The target is a periplasmic protein from Pseudomonadota, possibly a single domain of it.

Target sequence: MNIRTAFALCAIALSAAAAAYAKEIKIDANNTPYSEADAQKLAATAVGMGVKEPISLNGGSGSITVSGSSATQCVFKVGNGGALQIQGLNCK

Starting nanobody, numbered sequentially along the chain: QVQLQESGGGLVQAGGSLRLSCAASGRTFSISSIGWFRQAPGKEREFVAAINLRSGSTNYADSVKGRFTISRDNAKNTVYLQMNSLKPEDTAVYYCAADSGSDSLFLFPYWGQGTQVTVSS

The two are predicted to dock like this:
Amino acid sequence: MNIRTAFALCAIALSAAAAAYAKEIKIDANNTPYSEADAQKLAATAVGMGVKEPISLNGGSGSITVSGSSATQCVFKVGNGGALQIQGLNCK
Amino acid sequence: QVQLQESGGGLVQAGGSLRLSCAASGRTFSISSIGWFRQAPGKEREFVAAINLRSGSTNYADSVKGRFTISRDNAKNTVYLQMNSLKPEDTAVYYCAADSGSDSLFLFPYWGQGTQVTVSS
Repeated sequence: MNIRTAFALCAIALSAAAAAYAKEIKIDANNTPYSEADAQKLAATAVGMGVKEPISLNGGSGSITVSGSSATQCVFKVGNGGALQIQGLNCK
Repeated sequence: QVQLQESGGGLVQAGGSLRLSCAASGRTFSISSIGWFRQAPGKEREFVAAINLRSGSTNYADSVKGRFTISRDNAKNTVYLQMNSLKPEDTAVYYCAADSGSDSLFLFPYWGQGTQVTVSS
């Protein structure tokens, strides 16, 4: 499983990455301390719930509000700690 | 890449039952959670039920507790939503959604196309 096999796996991975890349969400504002990968998960969840790009992430005490160009907003309840731990989701 | 396909929707009389399926394909080994959501015409999409595939933990919206059951078939990468005692208010497009790499029941970046459930009185 060397460079030749790794190159073939890279070609397959590029195909998978291209499909995954098609889901990147445009985030215009993000005042949370979370990584870009975590911000993308929050945004993608909110878009699935009806929030439209471009996305704003606004961190508050114990929550993250995700909003965009549509009327729908999602509020994620977050736990105490450094890592993103979602304890609830409410979109309206 | 994760791809989700719902099936099992249809027309059913109030009081009846229906079982929805969510079949996952692609990089399915990384899927950590699968959930069901629904959206009635003119309403916001709402959470229905979710299952953590690593722990087996489940969560349900209050409006469906006791009537709906989420379960999984490990051999087929398929999650089911058994819907009993159906009401006209359950009429909606039902979507399955998935996450990979976390233990949260509230993050769902991957979404299916939806299946229509219509409950007639």

All structures and binding outcomes here are computed predictions rather than measurements.

Given L107M/Y110V, the first candidate is expected to fall short of the running best, initially the starting nanobody, in binding the target. In the binder's CDR3, Leu107 rests against the target's Leu42 and Ile86, while Tyr110 has no lasting contact. The candidate has no reliable placement on the target. The longer, more flexible methionine may fit that hydrophobic patch less well, but either change could be responsible.

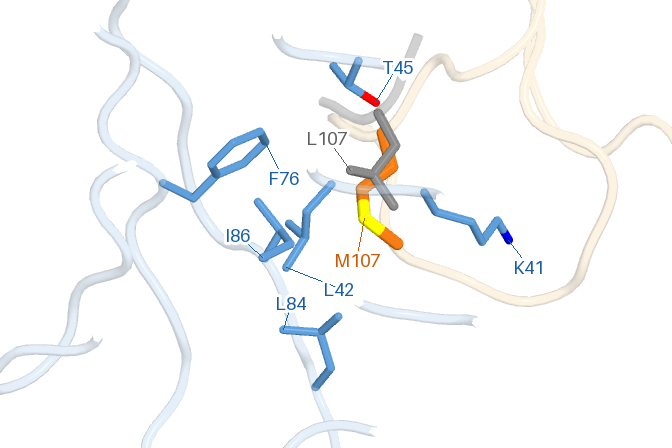
L107M near target Leu42, Phe76 and Ile86, with the old side chain in gray, the new one in orange and target residues in blue. The close-ups each come from a single predicted structure, whose polar contacts are dashed; the text counts only contacts that most of the models share.

In the presence of S102N/F108L, predicted binding appears diminished. The binder's Ser102 only grazes target Lys41, and Phe108 hydrogen-bonds through its backbone to target Thr45. Leucine could in principle keep that bond, yet the candidate's position is uncertain. The aromatic ring may help to shape CDR3, although the contacts do not show this.

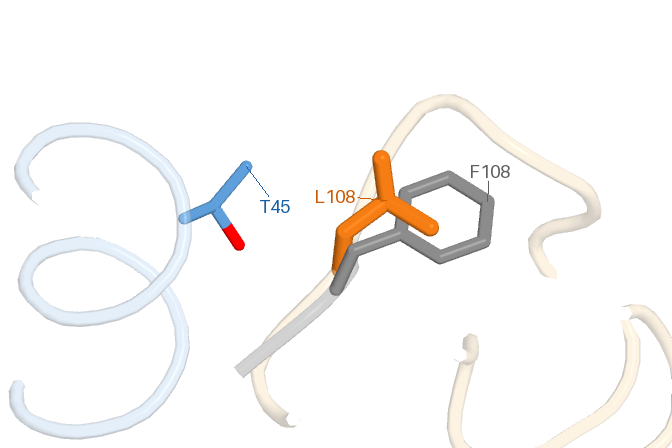
F108L beside target Thr45.

Consider D99T/S100L, which tends to worsen predicted binding. Both CDR3 residues engage Lys41 on the target's helix, Asp99 by a salt bridge and Ser100 by a backbone hydrogen bond. Threonine removes the negative charge and leucine adds bulk beside it. Either could explain why no dependable binding mode emerges.

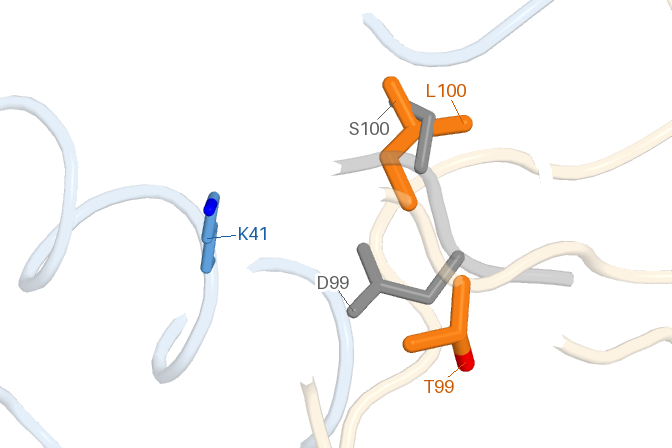
S100L and D99T beside target Lys41.

Given I34V/R54S, the candidate is expected to roughly equal the running best in binding the target. Binder positions 34 in CDR1 and 54 in CDR2 make no sustained contact before or after, which fits the neutral result. The starting nanobody remains the running best.

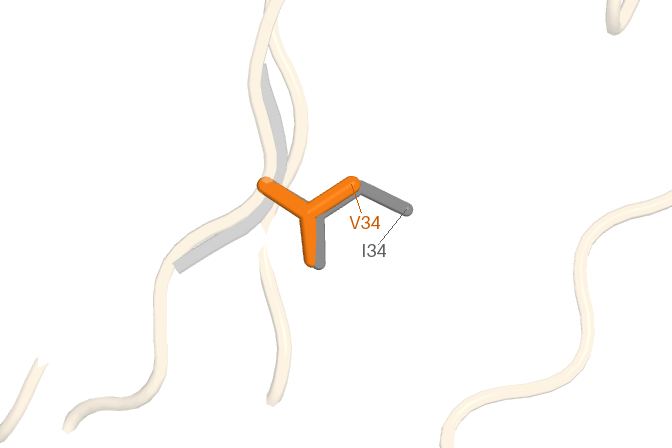
I34V, with the old binder laid onto the new pose and no target residue close enough to draw.

In the presence of S102Q/F106Y/F108N/Y110R, predicted binding appears greatly diminished. The binder's Phe106 lies along a target strand from Ile86 to Leu89, and Phe108 makes the backbone bond to target Thr45. The changes make both side chains more polar and add a positive charge to a loop that faces target Lys41. The complex becomes poorly defined, and no single change can be blamed.

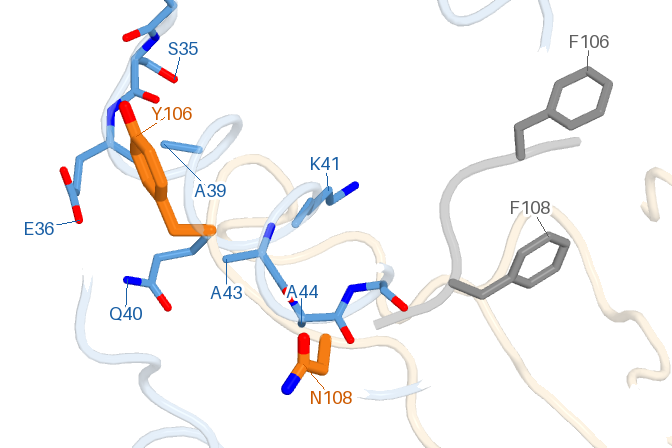
F106Y and F108N, with the candidate laid onto the earlier pose, near target residues including Tyr34, Lys41 and Thr45.

Consider D99E/F106I, which tends to worsen predicted binding sharply. Glutamate keeps the charge that pairs with target Lys41 but holds it farther out. Isoleucine stays hydrophobic but lacks the flat ring that covers the target strand. The candidate finds no convincing fit, suggesting that shape matters at one or both positions.

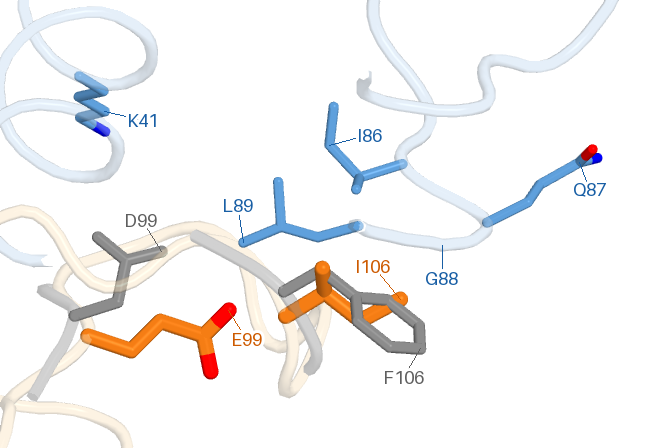
F106I and D99E with target Lys41 and Ile86 to Leu89.

Given S100T/F106W, the candidate is expected to surpass the running best in binding the target. The binder's Thr100 keeps the backbone hydrogen bond to target Lys41, and Trp106 covers the same target residues as phenylalanine, Ile86 to Leu89. The larger ring may bury more of the strand, and the branched threonine may steady the loop, but their effects are not separated. This candidate becomes the running best.

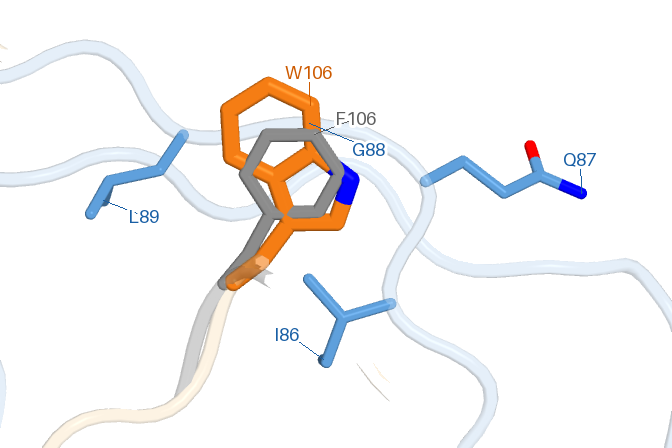
F106W against target Ile86, Gln87, Gly88 and Leu89.

In the presence of S102V/W106H/F108D/P109F, predicted binding appears much weaker. Histidine offers the target strand a smaller, more polar ring than Trp106, and aspartate replaces a hydrophobic side chain with a charge. The binder also loses Pro109, which sits against target Lys41 and restricts the CDR3 backbone. Any of these might account for the lack of a settled complex.

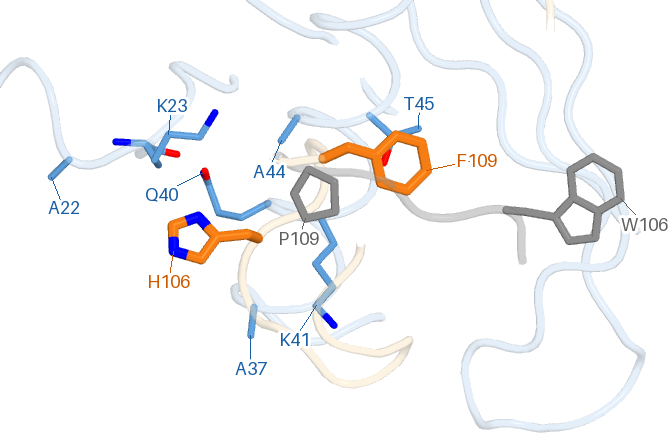
W106H and P109F, with the candidate laid onto the earlier pose, near target residues including Gln40, Lys41 and Thr45.

Consider L107V/P109D, which tends to worsen predicted binding greatly. In the running best, Leu107 reaches target Leu42, Phe76 and Ile86. Valine shortens that reach, while aspartate gives up proline's rigidity and its nonpolar contact with target Lys41. The candidate cannot be placed with confidence, so a second acidic residue near the lysine does not appear to compensate.

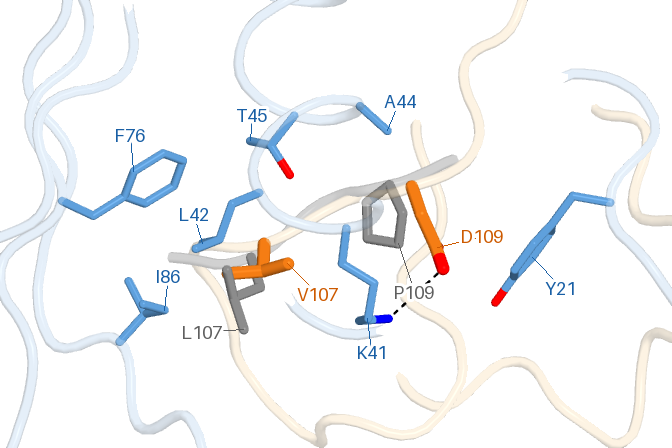
L107V and P109D near target Lys41, Leu42, Phe76 and Ile86.

Given S102A/L107T, the candidate is expected to fall far short of the running best in binding the target. Binder Ser102 has only a marginal contact with target Lys41 to lose, whereas threonine at 107 brings a hydroxyl to the target's hydrophobic patch. That mismatch is a plausible reason for the unresolved interface, though Ser102 could also support the loop.

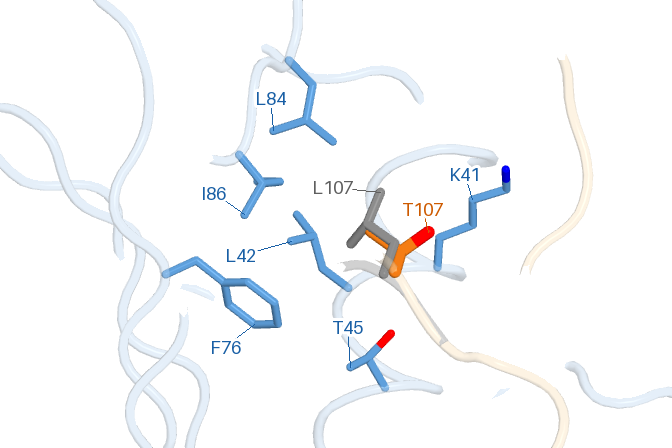
L107T, with the candidate laid onto the earlier pose, near target Leu42, Phe76 and Ile86.

In the presence of D103S/S104M/L105G/L107V, predicted binding appears greatly enhanced. Previously, binder Asp103 and Leu105 make no persistent contact, and Ser104 just brushes target Ile86. Now Ser103 forms a backbone hydrogen bond to target Gln85, Met104 presses against target Asp38 and Leu84, and Gly105 lightly meets target Gln85 and Ile86. Both Met104 and the unchanged Trp106 gain backbone-to-backbone hydrogen bonds with target Ile86. Val107 keeps its contact with that residue and trades target Leu42 and Phe76 for Lys41.

CDR3 thus pairs with the edge of the target strand, perhaps because glycine allows a backbone shape that leucine resists. Valine at 107, earlier part of a weaker candidate, is evidently acceptable in this setting. The credit belongs to the four changes together, and all are carried forward in the new running best.

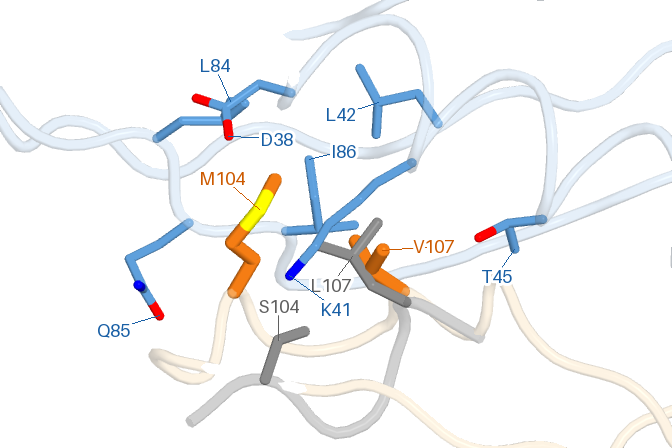
L107V and S104M with target Asp38, Lys41, Leu84 and Ile86.

Consider G105A/P109S, which tends to worsen predicted binding severely. The binder's Gly105 sits between the two residues that pair with target Ile86, where even a methyl group might strain the backbone. Serine at 109 loosens the loop and removes the ring that meets target Lys41. No trustworthy arrangement results, and either change could be the cause.

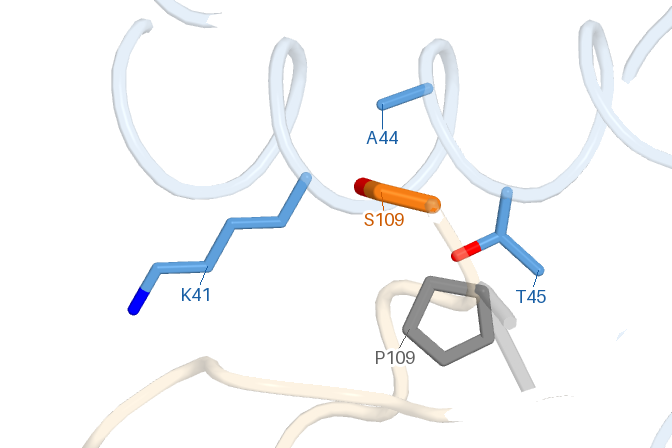
P109S near target Lys41, Ala44 and Thr45.

Given S33D/R54S, the candidate is expected to surpass the running best in binding the target. Neither the CDR1 nor the CDR2 position holds a contact before or after. Elsewhere, binder Asp99 adds packing against target Lys41, while framework Glu44 and Arg45 stop packing against target Lys92 and Met49, respectively. These shifts do not clearly explain the gain. A more negative binder may suit the region around that helical lysine, and the earlier neutral result with R54S hints at a role for Asp33 without isolating it. Both changes join the running best.

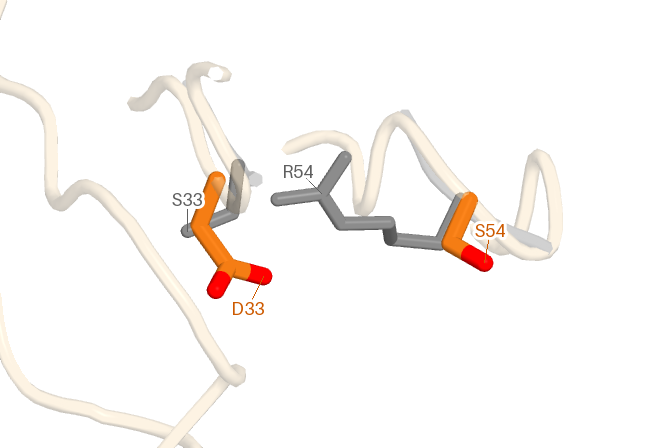
S33D and R54S, with no target residue close enough to draw.

In the presence of M104S/W106F, predicted binding appears diminished. Both binder positions keep their backbone bonds to target Ile86. However, Ser104 touches target Leu84 without reaching Asp38, and Phe106, although it contacts target Leu89, cannot make tryptophan's hydrogen bond to the backbone of target Gln87. The framework contacts with target Lys92 and Met49 return, and the extra packing of binder Asp99 disappears. The larger side chains seem, as a pair, to add something beyond backbone pairing.

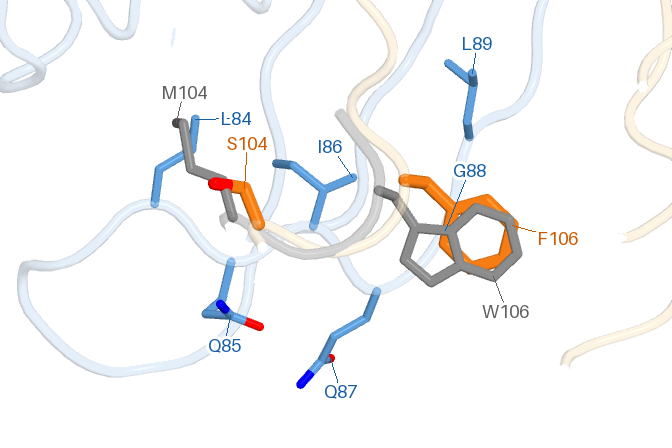
W106F and M104S, with the old binder laid onto the new pose, along target Leu84 to Leu89.

Consider S103Y/G105K/P109L/Y110V, which tends to worsen predicted binding substantially. Large side chains replace binder Ser103 and Gly105 in the segment that follows target Gln85 and Ile86, and the proline beside target Lys41 is lost. The binding mode becomes uncertain, possibly through crowding at the strand or an altered loop shape.

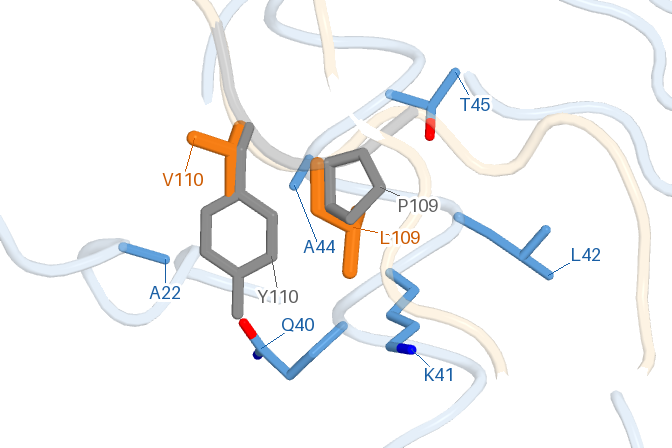
P109L and Y110V, with the candidate laid onto the earlier pose, near target Lys41, Ala44 and Thr45.

Given D99W/P109W, the candidate is expected to fall far short of the running best in binding the target. Binder Asp99 and Pro109 both sit against target Lys41. Two bulky rings remove the salt bridge and probably crowd the helix, leaving no credible docking position.

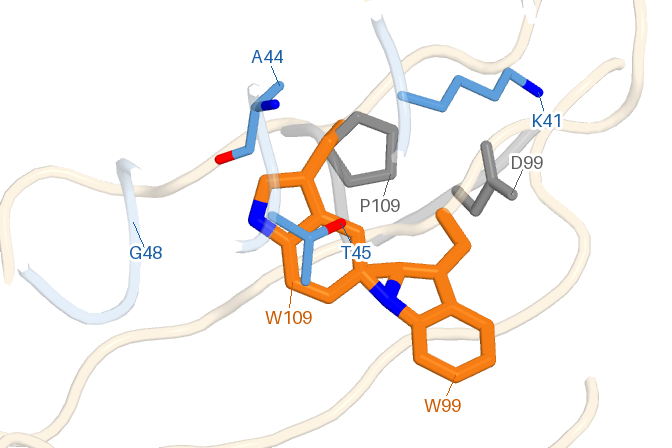
P109W and D99W, with the candidate laid onto the earlier pose, near target Lys41, Ala44, Thr45 and Gly48.

In the presence of T100N/P109V, predicted binding appears greatly diminished. Asparagine could in principle keep binder Thr100's backbone bond to target Lys41, and valine is close to proline in size, yet the complex is again ill defined. Every candidate that replaces Pro109 fares much worse. This points to a role for its ring in shaping the loop, although other changes always accompany it.

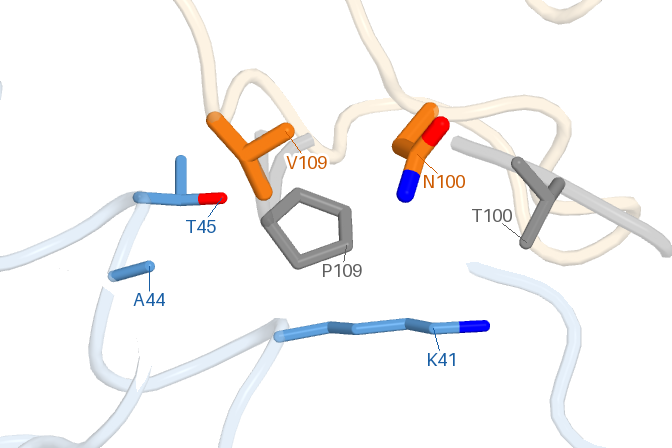
P109V and T100N near target Lys41, Ala44 and Thr45.

The overall best design carries S33D/R54S/S100T/D103S/S104M/L105G/F106W/L107V. It is predicted to bind far better than the starting nanobody, with a confidently modelled interface.

Its sequence: QVQLQESGGGLVQAGGSLRLSCAASGRTFSISDIGWFRQAPGKEREFVAAINLSSGSTNYADSVKGRFTISRDNAKNTVYLQMNSLKPEDTAVYYCAADTGSSMGWVFPYWGQGTQVTVSS

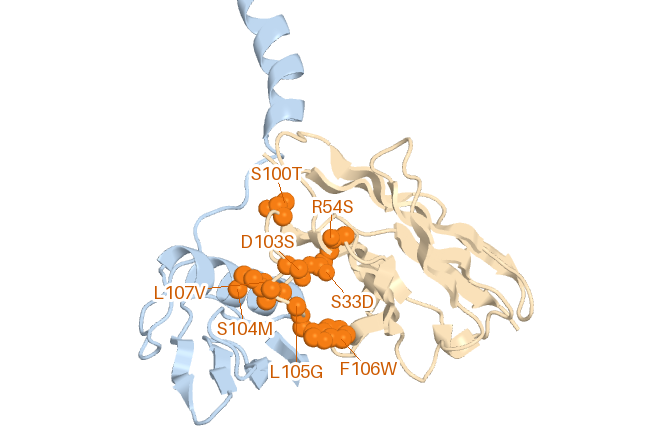
The whole final complex, with the target in pale blue, the binder in pale orange and side chains that differ from the start as orange spheres.

The predictions favor a CDR3 that holds both the target's helix at Lys41 and Thr45 and its strand around Ile86. On the helix side, the binder does best with a short acidic Asp99, a small Thr100 and a rigid Pro109 around the lysine, plus Phe108 bonding through its backbone to the threonine. On the strand side, the favored set is a small Ser103, a long hydrophobic Met104, a flexible Gly105, a broad aromatic Trp106 that can donate a hydrogen bond, and a compact nonpolar Val107.

The binder's framework supplies further contacts that no candidate tests. Phe37, Arg45 and Trp111 meet the target around Gly48 and Met49, Glu44 bonds to target Thr72, and Val2 and Gln3 meet target Ala20 and Ala19. Away from the interface, the binder's Asp33 and Ser54 are favored together.

The predictions argue against removing the charge at binder position 99, replacing Pro109, enlarging Gly105, shrinking the side chains at 104 and 106, or placing polar residues at 107 and 108. Each of these preferences comes from changes made in combination, so the overall pattern is firmer than the case for any one position.